Q: The starting design is a 74-residue minibinder against YdiL, an uncharacterized Escherichia coli protein. How does it sit on its target?

Target: MNAYELQALRHIFAMTIDECATWIAQTGDSESWRQWENGKCAIPDRVVEQLLAMRQQRKKHLHAIIEKINNRIGNNTMRFFPDLTAFQRVYPDGNFIDWKIYQSVAAELYAHDLERLC

Starting design: SELERELEEVKQDIVDLKEFYARKFAEEAAEEKRTGGNGPGMRFLSYELQDGLDHLEEEKADLERRIAEEEAAQ

Computed backbone of the complex, before any changes:
């Protein structure tokens, strides 16, 4: 994973650098994250592994919902939770990362005219 | 009536949704057993199912109310 791919994934998950430092790197060190995105420092393997796991989960759930839609199951509407509190009211076991993955899938499906958001 | 037809379609949609996610849960369980994994896959499938059911059950309840109102007005 290079600096551009790191930045692209952060944009895909709609996360700030501060949020990434907190929830992905788990250090709170936003300056280190900036240095990784600027190509000044190597990205730690543990951060790469976490991001690839998030990307894989996103891909899996996106494909499952597209398959559901292609089989004409359901009403093509998906909830879009604007903040973590809203997400956790419906899914109490969901964490910040779960919310960003869920929100990213919903946004992608809307962008492709596959789901309406509510 | 048109509302009654719509209601039967929603009931079938609920059945179809449950059957679809039952297959997805089975696939995820097999994946977890094969890999010894404990990833968030089951949790995400449960979110997807719950979201779909909440929408369809709400639509079903709305249709049931509208049918009852129609019958009361006759």
């Amino acid at each position: 994973m290079n600096a551009y791919e790191l930045q692209a994934l952060r944009h895909i998950f709609a996360m700030t650098i501060d949020e990434c430092a907190t929830w992905i790197a788990q250090t709170g060190d936003s300056e280190s994250w900036r240095q990784w995105e600027n190509g000044k420092c190597a990205i730690p393997d543990r951060v790469v592994e976490q991001l690839l796991a998030m990307r894989q989960q996103r891909k899996k759930h996106l494909h499952a919902i597209i398959e559901k839609i292609n089989n004409r199951i359901g009403n093509n509407t998906m909830r879009f939770f604007p903040d973590l509190t809203a997400f956790q009211r419906v899914y109490p076991d969901g964490n910040f990362i779960d919310w960003k993955i869920y929100q990213s899938v919903a946004a992608e499906l809307y962008a492709h005219d596959l789901e309406r958001l509510c | 009536s048109e509302l009654e037809r719509e209601l039967e379609e929603v009931k079938q949609d609920i059945v179809d949704l449950k059957e679809f996610y039952a297959r997805k849960f089975a696939e995820e369980a097999a994946e977890e057993k094969r890999t010894g994994g404990n990833g968030p896959g089951m949790r995400f499938l449960s979110y997807e199912l719950q979201d779909g059911l909440d929408h369809l059950e709400e639509e079903k309840a709305d249709l049931e109310r509208r049918i009852a109102e129609e019958e009361a007005a006759q």

A: Two helices do most of the touching. On the first, D16, L17 and F20 gather around the target's I73, while K24 and E28 form salt bridges with its E67 and K60. On the second, F44, L45 and E48 meet the target's H61, Y47 nestles among its aromatic rings, and D51 and D54 pair with its R79. All structures and outcomes here are computed, not measured, and may not reflect real binding.

Q: What do D to T at position 51 and L to N at position 56 do to the binder's affinity?

A: They lower predicted affinity. D51 has a salt bridge and a backbone hydrogen bond with target R79, while L56 has no steady partner. Shortening the side chain at 51 may matter, but the mutant cannot be placed reliably, so the cause is uncertain. The start remains the working design.

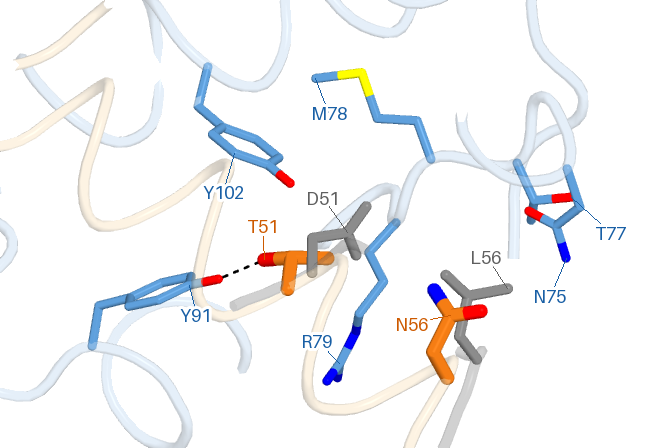
D to T at position 51 and L to N at position 56, with old side chains gray, new ones orange, and target residues including N75 and R79 blue. The close-ups each come from a single predicted structure, whose polar contacts are dashed; the text follows the consensus of the predictions, so the two can differ.

Q: How do F to V at position 44 and H to Y at position 55 change affinity?

A: They probably leave it unchanged, by prediction. Valine keeps phenylalanine's contacts with target H61, D98 and I101, suggesting that a ring is optional. Tyrosine still touches target T77, trading C118 for N75. Neither substitution is kept.

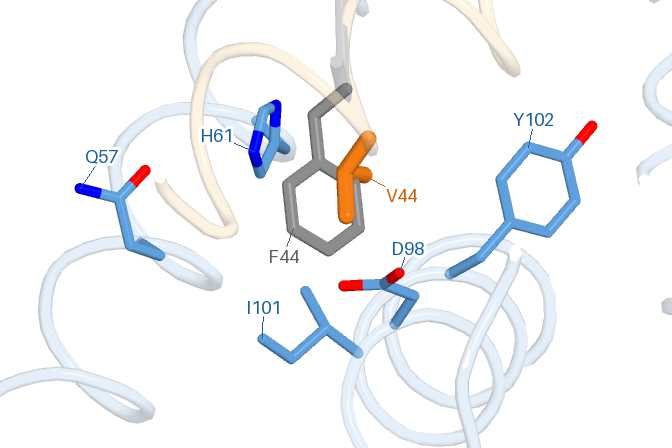
F to V at position 44, with target H61, D98 and I101.

Q: Would F to L at position 44 and H to L at position 55 tighten or loosen the grip?

A: Tighten it, as modelled, and this becomes the working design. Both leucines keep their predecessors' partners, while binder Y47 gains a hydrogen bond to target D98. The helix may settle better, but neither substitution can be credited alone.

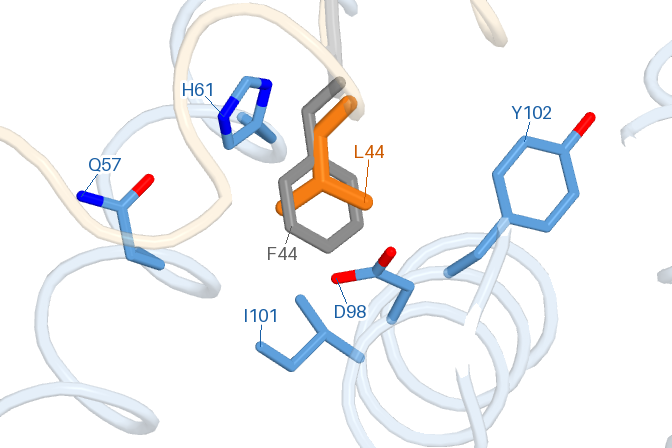
F to L at position 44, beside target H61, D98 and I101.

Q: Evaluate G to R at position 41: better binder, worse binder, or equivalent?

A: Equivalent in the prediction, so glycine stays. Early in the second helix, it only grazes target Q57 and H61. Arginine hydrogen-bonds with target Q57 and the K60 backbone, but binder L44 and L45 lose target H61, perhaps cancelling the gain.

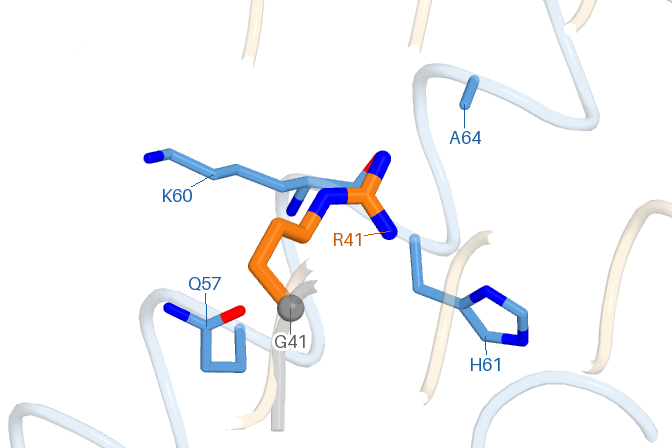
G to R at position 41, with target Q57, K60 and H61.

Q: How does F to T at position 20 affect recognition of the target?

A: Recognition is expected to suffer. Phenylalanine lies against target E67, K68 and I73, whereas threonine just brushes E67 and I73. The small polar side chain probably cannot cover the isoleucine and the charged residues' carbon stems. F20 stays.

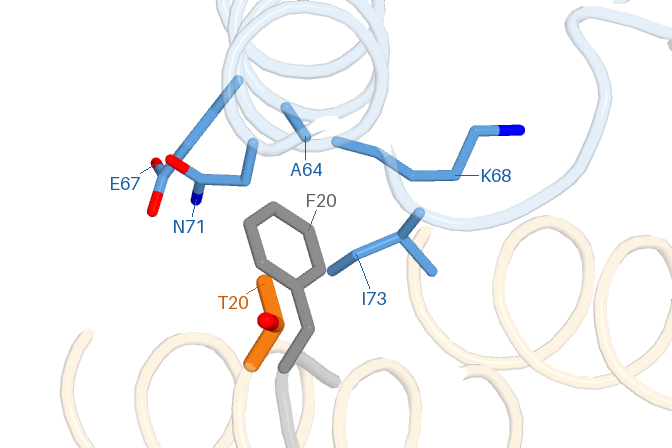
F to T at position 20, facing target E67, K68 and I73.

Q: What do D to N at position 13, D to K at position 16 and L to S at position 55 do to affinity?

A: They raise predicted affinity greatly, and all three enter the working design. D13 has no steady contact, but N13 hydrogen-bonds to the target's G74 backbone. K16 keeps touching target I73. S55 replaces packing against target T77 and C118 with hydrogen bonds to N75 and T77, and binder E59 also bonds to N75. Polar pairing along this target loop may explain the gain, though no substitution is isolated.

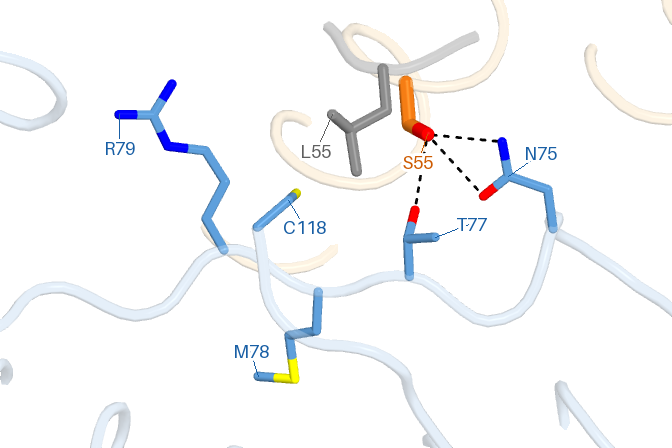
L to S at position 55, with target N75, T77 and C118.

Q: How do L to S at position 44 and Q to W at position 50 change affinity?

A: They are predicted to lower it sharply, so both are dropped. Serine hydrogen-bonds to target Q57 but gives up leucine's packing on D98 and I101. Tryptophan, further along the second helix, touches target Y91 as glutamine does, and binder Y47 loses hydrogen bonds to target D93 and G94. Lost nonpolar packing, added bulk or both could be responsible.

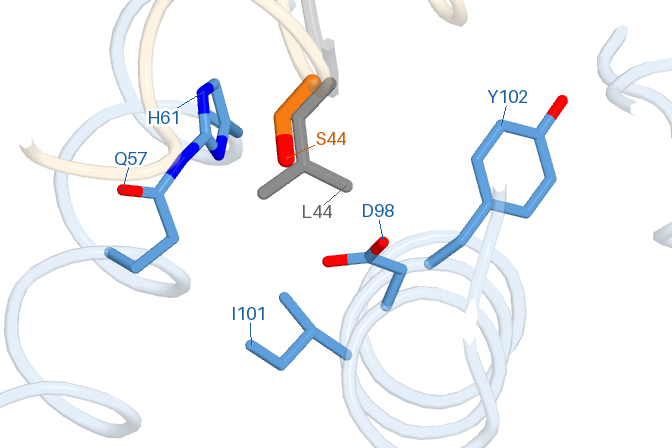
L to S at position 44, near target Q57, H61 and I101.

Q: Would L to Y at position 45 and S to H at position 55 tighten or loosen the grip?

A: Neither, the predictions suggest, and the working design stands. Tyrosine rests on target H61 like leucine. Histidine exchanges serine's hydrogen bonds for packing on target T77 and C118, so those bonds seem dispensable.

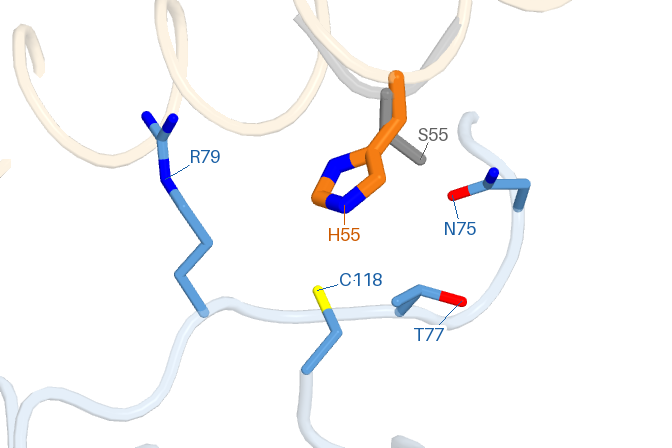
S to H at position 55, with target N75, T77 and C118.

Q: Is E to F at position 48 better, worse or equivalent?

A: A slightly better binder by prediction, and the new working design. Glutamate hydrogen-bonds to target H61 and touches H61 and I65. Phenylalanine gives up the bond, keeps the packing and also reaches target M78, Y102 and V105. A ring plausibly suits this largely nonpolar pocket.

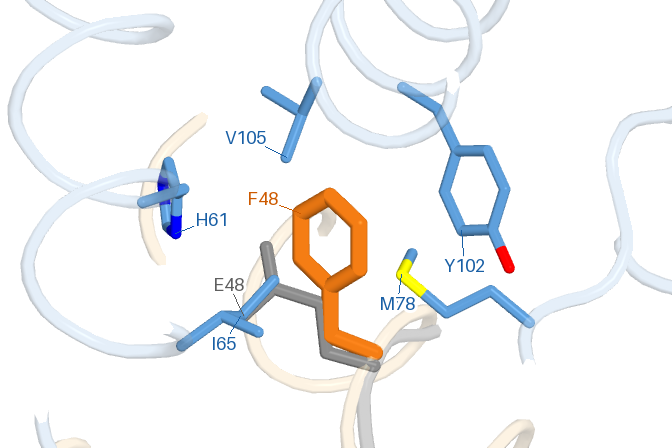
E to F at position 48, among target H61, I65, M78, Y102 and V105.

Q: What effect does K to F at position 16 have on recognition?

A: Predicted recognition looks essentially the same, so K16 stays. Aspartate, lysine and phenylalanine all touch target I73, suggesting that this contact asks for no particular chemistry.

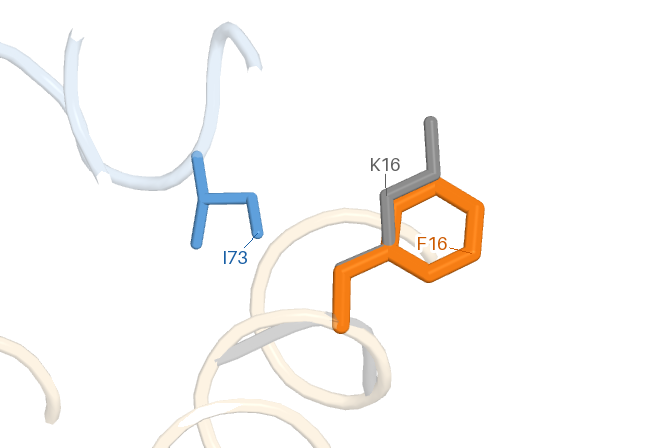
K to F at position 16, beside target I73.

Q: What do N to D at position 13, K to D at position 16 and L to F at position 44 do to affinity?

A: Nothing meaningful; computed affinity holds steady, and none is kept. D13 loses the hydrogen bond to target G74, while D16 still meets target I73. F44 retains target H61 and I101, swapping Q57 for D98. Undoing two parts of the earlier large gain thus shows no clear cost here, which the contacts don't explain.

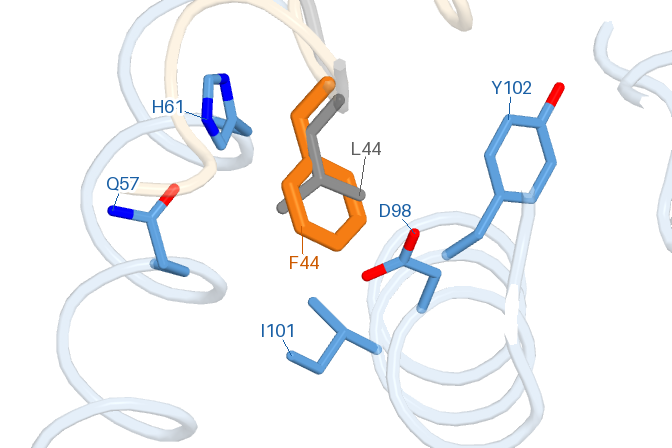
L to F at position 44, with target H61, D98 and I101.

Q: How do P to A at position 40 and F to E at position 48 change affinity?

A: Probably very little, as modelled. In the binder's connecting loop, alanine only skims target Q57, where proline packs. Glutamate regains its bond to target H61 but loses M78, Y102 and V105. This fits the ring's advantage being small. P40 and F48 stay.

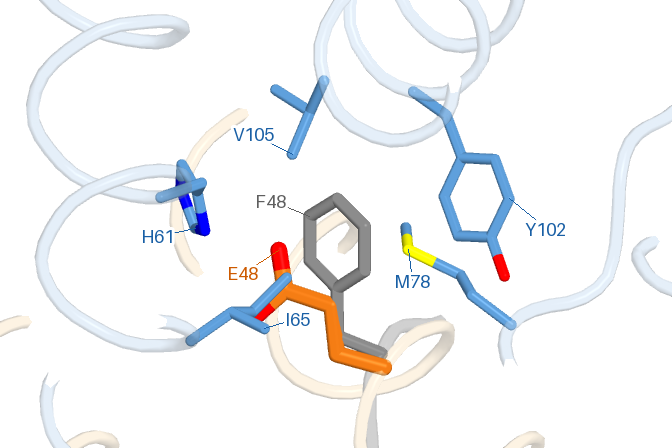
F to E at position 48, with target H61, M78 and V105.

Q: Would Y to W at position 47 and E to Y at position 59 tighten or loosen the grip?

A: Neither is expected, and the working design stands. Tryptophan keeps the target's F87, Y91 and Y102 as neighbours but lacks tyrosine's hydrogen bonds to D93 and D98. Y59 loses glutamate's bond to target N75. The larger ring's broader packing at 47 may compensate.

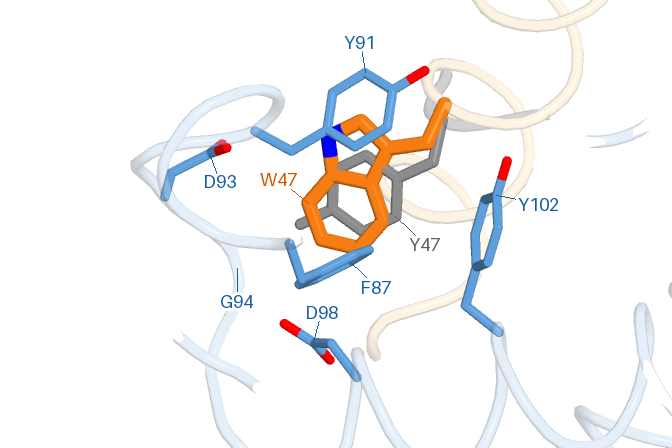
Y to W at position 47, among target F87, Y91, D98 and Y102.

Q: Evaluate T to S at position 35, G to S at position 41 and D to N at position 51: better, worse or equivalent?

A: Equivalent by prediction, so none is carried forward. Position 35, on the first helix, has no steady contact either way. S41 adds hydrogen bonds to target Q57 and H61. N51 loses the salt bridge to target R79 but bonds to the backbone of both T77 and R79. The charge may be optional, or the new bonds may offset its loss.

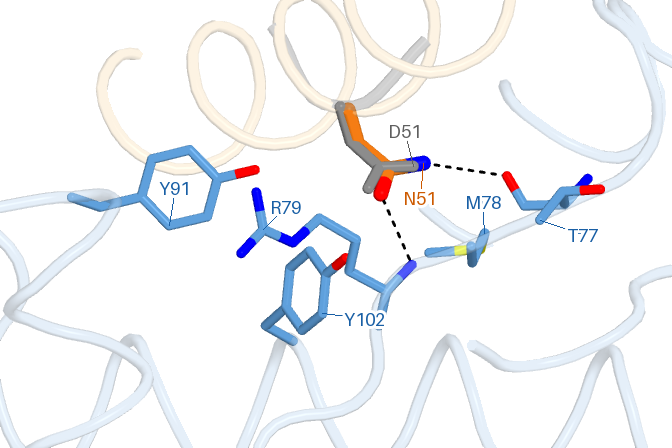
D to N at position 51, with target T77, M78, R79 and Y102.

Q: Which design comes out best overall?

A: The working design carrying N13, K16, L44, F48 and S55. It is predicted to bind far better than the start, with a confidently modelled interface.

Final design: SELERELEEVKQNIVKLKEFYARKFAEEAAEEKRTGGNGPGMRLLSYFLQDGLDSLEEEKADLERRIAEEEAAQ

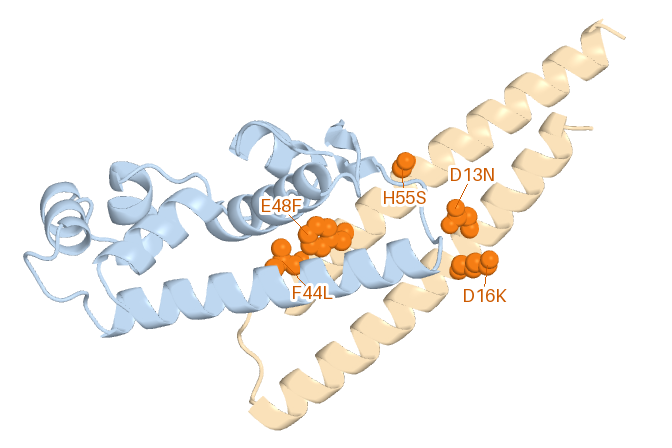
The final complex, with the target pale blue, the binder pale orange and side chains that differ from the start as orange spheres.

Q: What does this target want from a binder?

A: The predictions favor nonpolar packing bordered by polar contacts. On the binder, that means a large nonpolar side chain at 20 against target I73, a hydrophobic one at 44 against target H61 and I101, and an aromatic at 47 among the target's rings. Phenylalanine at 48 adds a little. Position 51 appears to suit aspartate or asparagine, either of which bonds to the target's R79 backbone.

They also favor N13, K16 and S55 as a set along target I73 to T77, although none looks individually essential. They argue against threonine at 20, against T51 together with N56, and most strongly against S44 together with W50.